# Mutating a nanobody against a PaaI family thioesterase

The target is a PaaI family thioesterase from Tsuneonella: MESLLTAYARSLGIRVAGESDGAPLLQIDFSSDVEGRPGAFHGGATAGLLETAGYAALRQRLRELGRDAALKPINITVEYLSAGLPQTSNARARIVRLGRRNANLVVEAWQSDTEKLIAMATMNVLIVDEE

The starting nanobody, numbered sequentially along its chain, is: QVQLQESGGGLVQAGGSLRLSCAASGGTFSSLFMGWFRQAPGKEREFVAASLWDDEFRYYADSVRGRFTISRDNAKNTVYLEMNSLKPEDTAVYYCAARGLVGGYLLDADNYDFWGQGTQVTVSS

In silico complex, binder last:
């Protein structure tokens, strides 16, 4: 019911495709709208997938803990590890640290082989609890 | 500055195992990507494995996936490379390396700021 996606994420074609290890599994299909170099995902689209997966995992975890909070970016650092070929890309985040005021996440993106990543990211997110 | 010292190299028969260690000092160890590279004679230094934080992220070159395991012990400031099912093509000098979170591509040796002296691994047939 509650959306884990922003309008921006949906505009990129990002969808929630299920769960992996208790976190939302995000997917994006290849299309001309997300193409960078010919035959490859634009690095920005890959970064958008990674960031979306991070926020989705954190929102889900905070809801499970009963914390009503706004989430604000502090930083994201993306490592591009191999080309994103013209096929579906997947992403999943793991929460490395969840504190009162911030969270640290690792996010991984892959296509056909979960162990051969196209990219990964680290995210640092500010948590602003509602009173 | 981060200083790195490898140990554990040696001669081993094909199919055997070795465990490499890399002791780190002089910096904040837990916030760095720590990794292993190797260089065979006449070849470029190539990525083997990397780990971040308390092994929350681990990544391996295709040639070693399933055979090698990277791990780290932040309390001892040490990174390990457990090498199993060794092959003659694994013969190389193995280097421990470190870089910060901001530093370029994980797989590219040119983006690592701190290096050990290397330890020789020789796998005989």
């Amino acid at each position: 019911m509650e959306s884990l996606l922003t309008a921006y994420a949906r505009s990129l074609g990002i969808r929630v495709a299920g769960e992996s290890d208790g976190a939302p599994l995000l997917q994006i299909d290849f299309s001309s709208d997300v193409e960078g170099r010919p035959g490859a995902f634009h690095g920005g689209a890959t970064a958008g997938l990674l960031e979306t997966a991070g926020y989705a995992a954190l929102r889900q975890r905070l809801r499970e803990l009963g914390r009503d909070a706004a989430l604000k970016p502090i930083n994201i650092t993306v490592e591009y590890l191999s080309a994103g070929l013209p096929q579906t890309s997947n992403a999943r985040a793991r929460i490395v640290r969840l504190g009162r005021r911030n969270a640290n996440l690792v996010v991984e993106a892959w296509q056909s082989d979960t162990e051969k990543l196209i990219a990964m990211a680290t995210m640092n997110v500010l948590i602003v609890d509602e009173e | 500055q981060v200083q790195l010292q490898e140990s554990g190299g040696g001669l081993v028969q094909a199919g055997g195992s070795l465990r490499l260690s890399c002791a780190a000092s002089g910096g904040t160890f837990s916030s760095l990507f720590m990794g292993w590279f190797r260089q065979a004679p006449g070849k470029e230094r190539e990525f083997v494995a990397a780990s971040l934080w308390d092994d929350e992220f681990r990544y391996y070159a295709d040639s070693v996936r399933g055979r090698f395991t990277i791990s780290r012990d932040n309390a001892k400031n040490t990174v390990y490379l457990e090498m199993n099912s060794l092959k003659p093509e694994d013969t190389a000098v193995y280097y421990c390396a470190a870089r910060g979170l901001v530093g370029g591509y994980l797989l590219d040796a040119d983006n690592y700021d701190f290096w050990g002296q290397g330890t020789q691994v020789t796998v005989s047939s």

All structures and binding outcomes here come from computation, not from experiments.

## Step 1: Phe57→Met

Binder Phe57, in CDR2, rests against target Val106, Glu108, Leu117 and Met120. With methionine in its place, the design is a far poorer predicted binder.

The model cannot place this variant reliably, so its contacts are unknown. A thin, flexible chain probably cannot cover this largely hydrophobic patch as an aromatic ring does. The starting design remains the current lead.

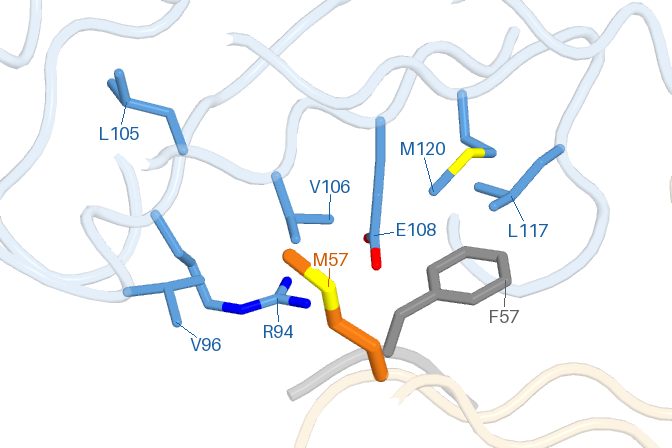
Phe57→Met overlaid on the lead's pose, with the old side chain gray, the new one orange, and target residues including Val106, Glu108, Leu117 and Met120 blue. The close-ups each come from a single predicted structure, whose polar contacts are dashed; the text counts only contacts that most of the models share.

## Step 2: Leu107→Gly

In CDR3, binder Leu107 only grazes target Leu81. Changing it to glycine sharply reduces predicted binding.

No dependable complex emerges, and so light a contact hardly explains the loss. Leucine may help support CDR3, which glycine would leave more flexible.

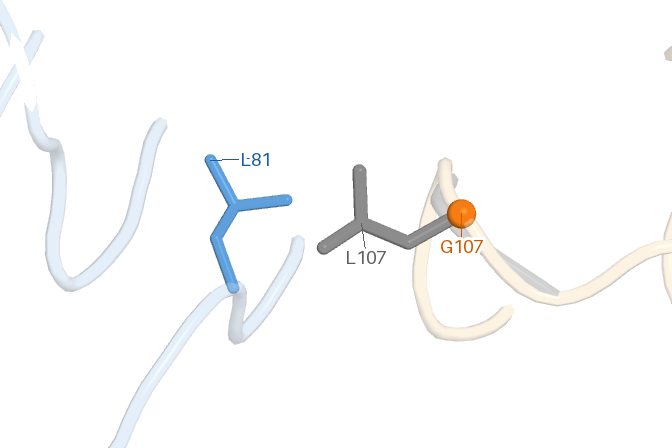
Leu107→Gly overlaid on the lead's pose, beside target Leu81.

## Step 3: Leu52→Tyr and Phe57→Tyr

Both mutations lie in CDR2, where Leu52 brushes target Thr122 and Phe57 covers the patch around target Val106 and Met120. Computed binding goes down steeply for the pair.

The variant's placement is uncertain. Tyrosine could be too bulky at position 52, or its hydroxyl could be costly to bury at 57, but the two effects cannot be separated.

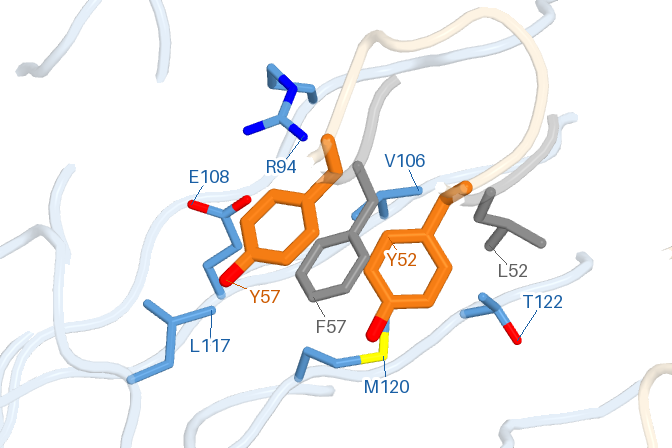
Leu52→Tyr and Phe57→Tyr overlaid on the lead's pose, near target Val106, Glu108, Met120 and Thr122.

## Step 4: Arg99→Ala

Binder Arg99, in CDR3, forms a salt bridge with Glu79 on a target strand. The alanine variant is much less likely to bind, by the model.

Its contacts cannot be read with confidence, but a methyl group has neither the charge nor the reach to pair with glutamate, which likely accounts for the drop.

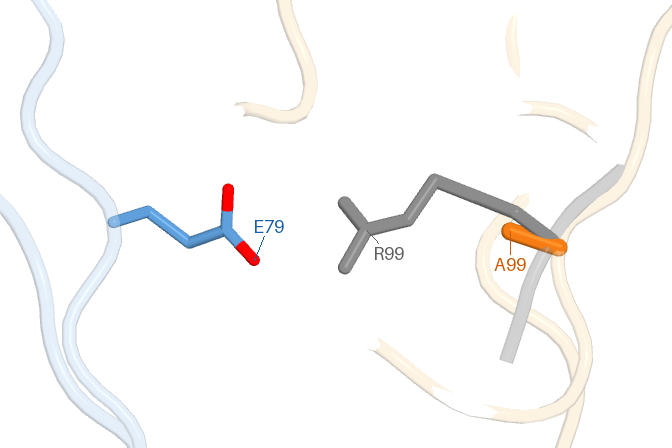
Arg99→Ala overlaid on the lead's pose, with target Glu79.

## Step 5: Arg99→Lys

Lysine retains the positive charge that binder Arg99 presents to target Glu79. Predicted binding is reduced relative to the current lead, though less severely than with alanine.

The binding geometry is again doubtful. Charge seems to help, but lysine is shorter and lacks the flat guanidinium group that can hydrogen-bond to both oxygens of a carboxylate.

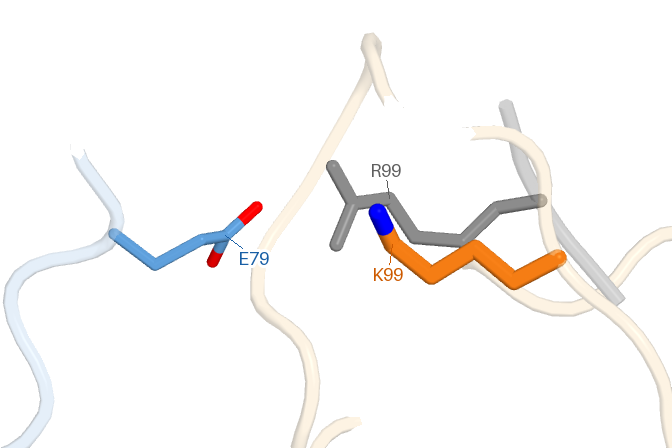
Arg99→Lys beside target Glu79.

## Step 6: Arg99→Ser

Serine puts a small polar group where binder Arg99 reaches to target Glu79. The result is a much poorer predicted binder.

The model settles on no clear arrangement. A hydroxyl can donate a hydrogen bond, but this one is uncharged and probably too far from the glutamate.

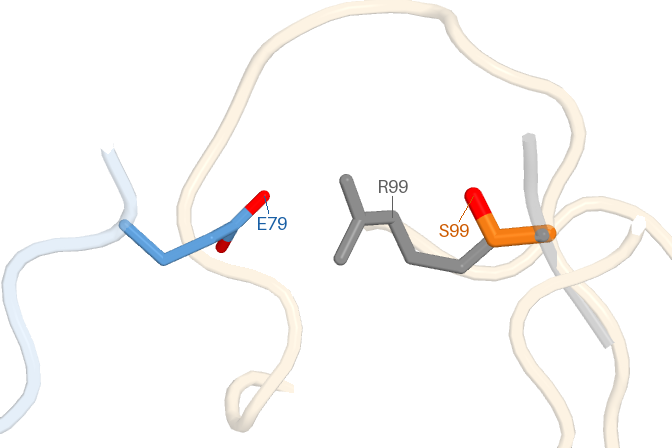
Arg99→Ser overlaid on the lead's pose, with target Glu79.

## Step 7: Arg99→Tyr

Tyrosine replaces the arginine that pairs with target Glu79 with a long, neutral hydrogen-bond donor. Computed binding falls far below that of the current lead, still the starting design.

There is no trustworthy pose to inspect. Together, the substitutions at binder position 99 suggest that it needs both positive charge and arginine's shape.

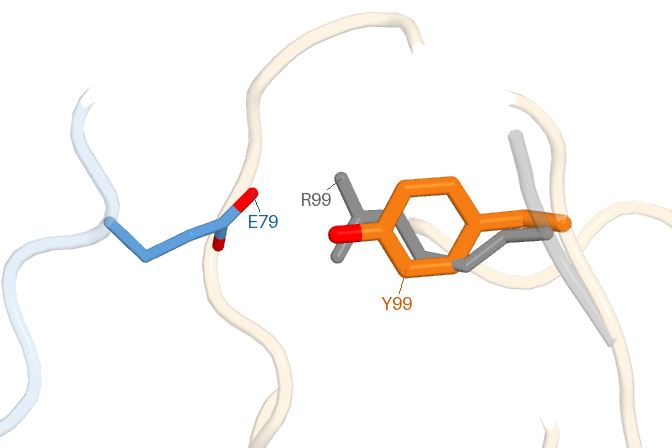
Arg99→Tyr overlaid on the lead's pose, with target Glu79.

## Step 8: Phe57→Trp

This mutation enlarges the binder ring that lies against target Val106, Glu108, Leu117 and Met120. Predicted binding is improved, and the variant becomes the current lead.

Trp57 keeps those contacts and adds a hydrogen bond to target Glu108. Its indole plausibly suits the site by offering a broad face to the hydrophobic residues and an NH to the acid.

The surroundings shift too. Binder Phe33 now meets target Glu79 and binder Asp55 forms a salt bridge with target Arg94, while binder Trp53 loses its packing against target Val96, Val106 and Thr122.

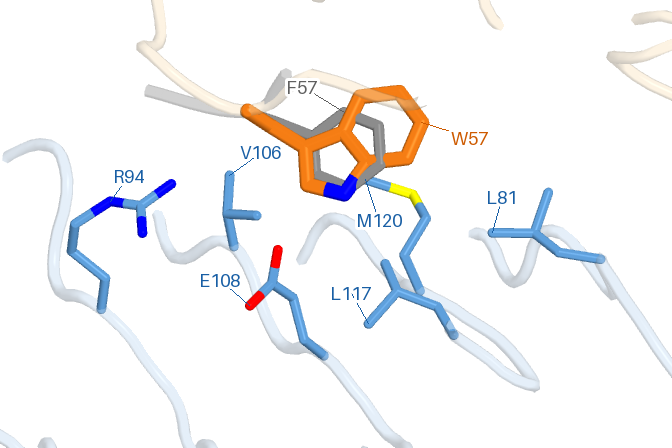
Phe57→Trp among target residues including Val106, Glu108, Leu117 and Met120.

## Step 9: Asp55→Val

Besides pairing with target Arg94, Asp55 in CDR2 sits against target Val96 and Val106. With valine, predicted binding is essentially unchanged, so the current lead keeps aspartate.

Val55 retains the packing but gives up the salt bridge, and binder Glu56 gains a backbone hydrogen bond to target Arg94. That bond and a closer hydrophobic match may roughly offset the lost charge pair.

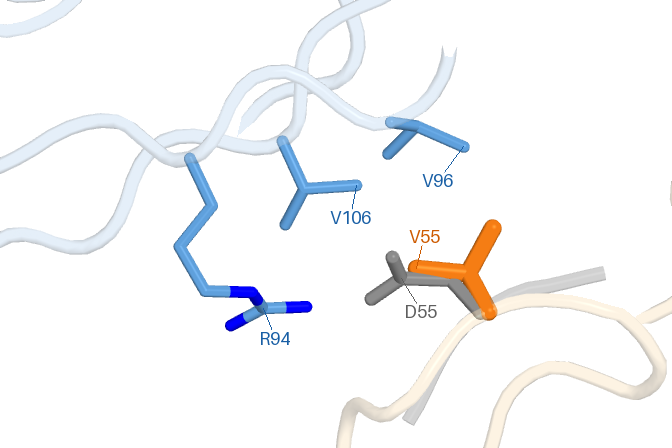
Asp55→Val with target Arg94, Val96 and Val106.

## Step 10: Ala109→Pro

Binder Ala109, in CDR3, has no consistent contact with the target. Proline here makes a poorer predicted binder and is not kept.

It makes no steady contact either, so the interface offers no explanation. Its ring may restrict the loop's backbone unfavorably.

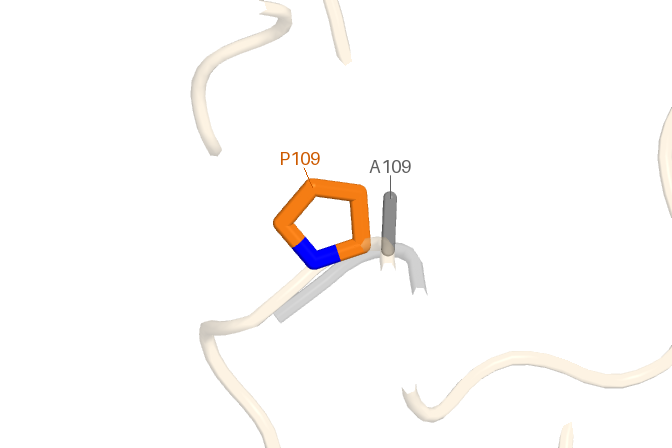
Ala109→Pro, with no target residue near enough to draw.

## Step 11: Leu52→Ile

In the current lead, binder Leu52 lightly touches target Val106, Met120 and Thr122. Swapping it for its isomer sends computed binding down sharply.

The model finds no convincing fit. Because size and hydrophobicity hardly change, shape is the likely cause: isoleucine branches closer to the backbone and may disturb CDR2.

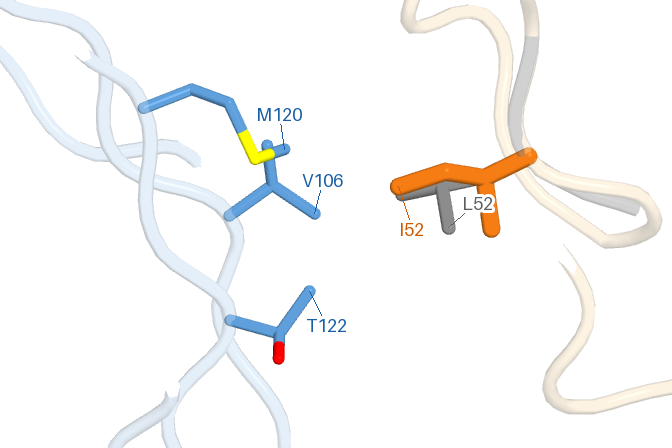
Leu52→Ile overlaid on the lead's pose, with target Val106, Met120 and Thr122.

## Step 12: Leu107→Asp

Binder Leu107 now nestles against target Leu81. By the model, the aspartate variant is far less likely to bind.

Its position on the target is unresolved. A charge is probably costly beside leucine, and the glycine result also fits a need for hydrophobic bulk here.

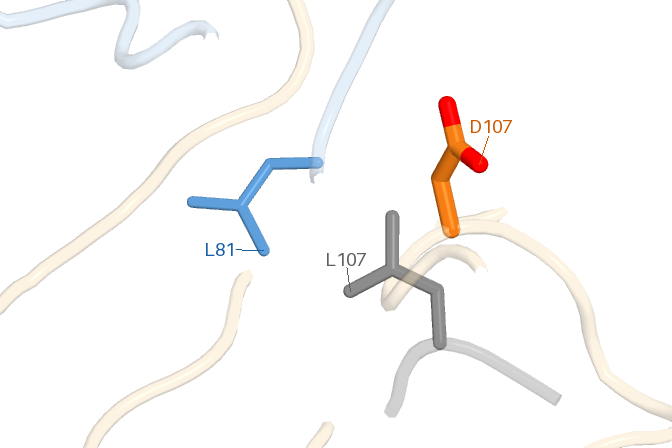
Leu107→Asp beside target Leu81.

## Step 13: Glu56→Lys

This mutation reverses the charge of Glu56, a CDR2 residue in marginal contact with target Arg94. Predicted binding is greatly reduced.

No reliable structure shows why, but repulsion between the lysine and that arginine is a reasonable guess, since charges interact even without close packing.

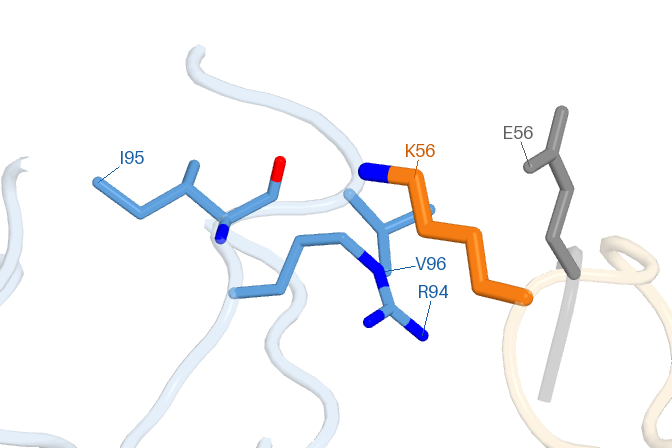
Glu56→Lys overlaid on the lead's pose, with target Arg94, Ile95 and Val96.

## Step 14: Phe33→His and Leu52→Asn

Binder Phe33, in CDR1, leans on target Glu79 and Met120, while binder Leu52 skims target Val106, Met120 and Thr122. Making both more polar gives a far poorer predicted binder, and the current lead stands.

The modelled complex is too uncertain to interpret. Losing hydrophobic cover around target Met120 could be responsible, though neither mutation can be blamed individually.

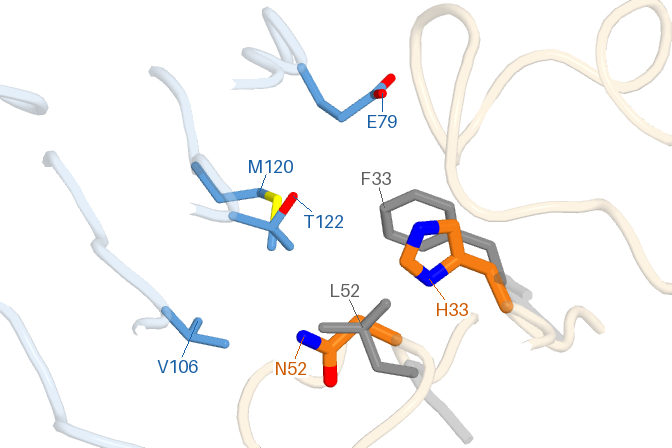
Phe33→His and Leu52→Asn overlaid on the lead's pose, with target Glu79, Val106, Met120 and Thr122.

## Step 15: Asp54→Ser

Binder Asp54, in CDR2, makes only glancing contact with target Val96. Computed binding goes up with serine, which joins Trp57 in the current lead.

Ser54 touches that valine just as lightly. Binder Arg65 gains packing against target Lys116, while hydrogen bonds disappear from binder Trp57 to target Glu108 and from binder Tyr105 to the backbone of target Leu81. These changes do not clearly explain the gain. Removing a charge near a hydrophobic surface may help.

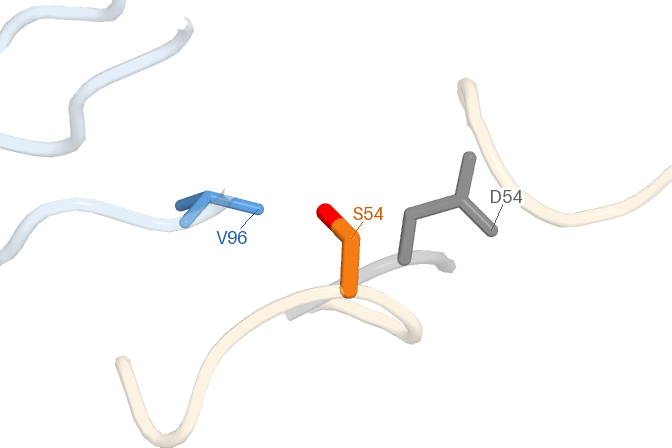
Asp54→Ser beside target Val96.

## Step 16: Phe29→Leu and Asp55→Val

Binder Phe29, in CDR1, has no lasting target contact, whereas binder Asp55 pairs with target Arg94 and lies against target Val96 and Val106. The double mutant is a better predicted binder, and both mutations enter the current lead.

Leu29 likewise makes no steady contact. Val55 loses the salt bridge but makes a backbone hydrogen bond to target Arg94 and fits against target Val96, Val106 and Thr122. Binder Glu56 gains a backbone hydrogen bond to the same arginine, and binder Trp57 reaches target Leu81 and regains its bond to target Glu108. Packing is lost between binder Phe33 and target Met120, and between binder Arg65 and target Lys116.

Asp55→Val alone made little difference in step 9, so the gain could come from Leu29, from valine now having Ser54 beside it, or from the combination.

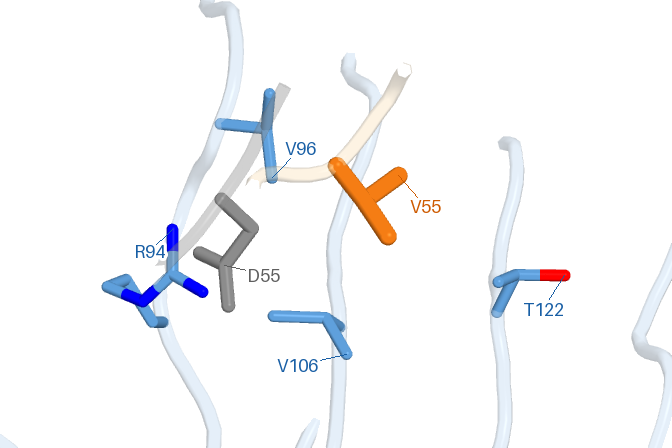
Asp55→Val with target Arg94, Val96, Val106 and Thr122.

## Step 17: Val102→Thr

Binder Val102, in CDR3, has no stable partner on the target. Threonine, similar in shape but polar, reduces predicted binding and is not carried forward.

Thr102 faintly touches target Thr77 and Glu79. Its hydroxyl may lose contact with water without gaining a good hydrogen bond, although such slight contacts leave the cause open.

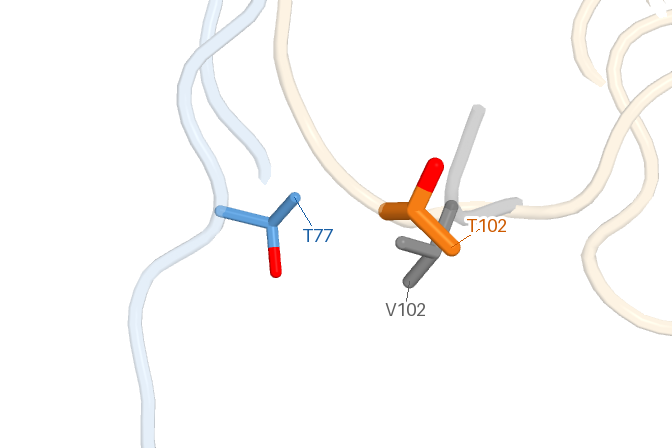
Val102→Thr beside target Thr77.

## The resulting design

The best design overall comes from step 16 and carries Phe29→Leu, Asp54→Ser, Asp55→Val and Phe57→Trp. It is a far better predicted binder than the starting nanobody, and its interface is modelled with moderate confidence.

Its sequence is: QVQLQESGGGLVQAGGSLRLSCAASGGTLSSLFMGWFRQAPGKEREFVAASLWSVEWRYYADSVRGRFTISRDNAKNTVYLEMNSLKPEDTAVYYCAARGLVGGYLLDADNYDFWGQGTQVTVSS

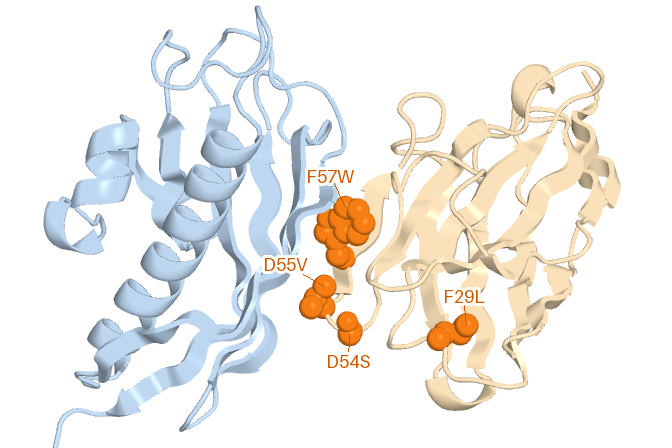
The whole final complex, with the target pale blue, the binder pale orange and the mutated side chains as orange spheres.

## What this target wants from a binder

The predictions favor a large aromatic residue at binder position 57, with tryptophan the best of those tried. It covers target Leu81, Val106, Leu117 and Met120 and can hydrogen-bond to target Glu108. They also favor arginine at binder position 99, opposite target Glu79, and leucine at binder position 107, which joins binder Leu106 against target Leu81.

Along the target strands bearing Arg94, Val96 and Val106, the preferred CDR2 has leucine at 52, a small neutral serine at 54 and glutamate at 56. Valine fits at 55, though its predicted benefit appears only alongside Ser54 and Leu29. Binder Phe33 rests on target Glu79, and binder Tyr59, Asp62 and Arg65 engage target Leu117, Lys116 and Glu115, respectively, but no step isolates their contributions.

The predictions argue against replacing binder Arg99, even with lysine, and against methionine at 57, isoleucine at 52, lysine at 56, and glycine or aspartate at 107. They also disfavor threonine at 102 and proline at 109, so a position with little target contact is not necessarily free to change.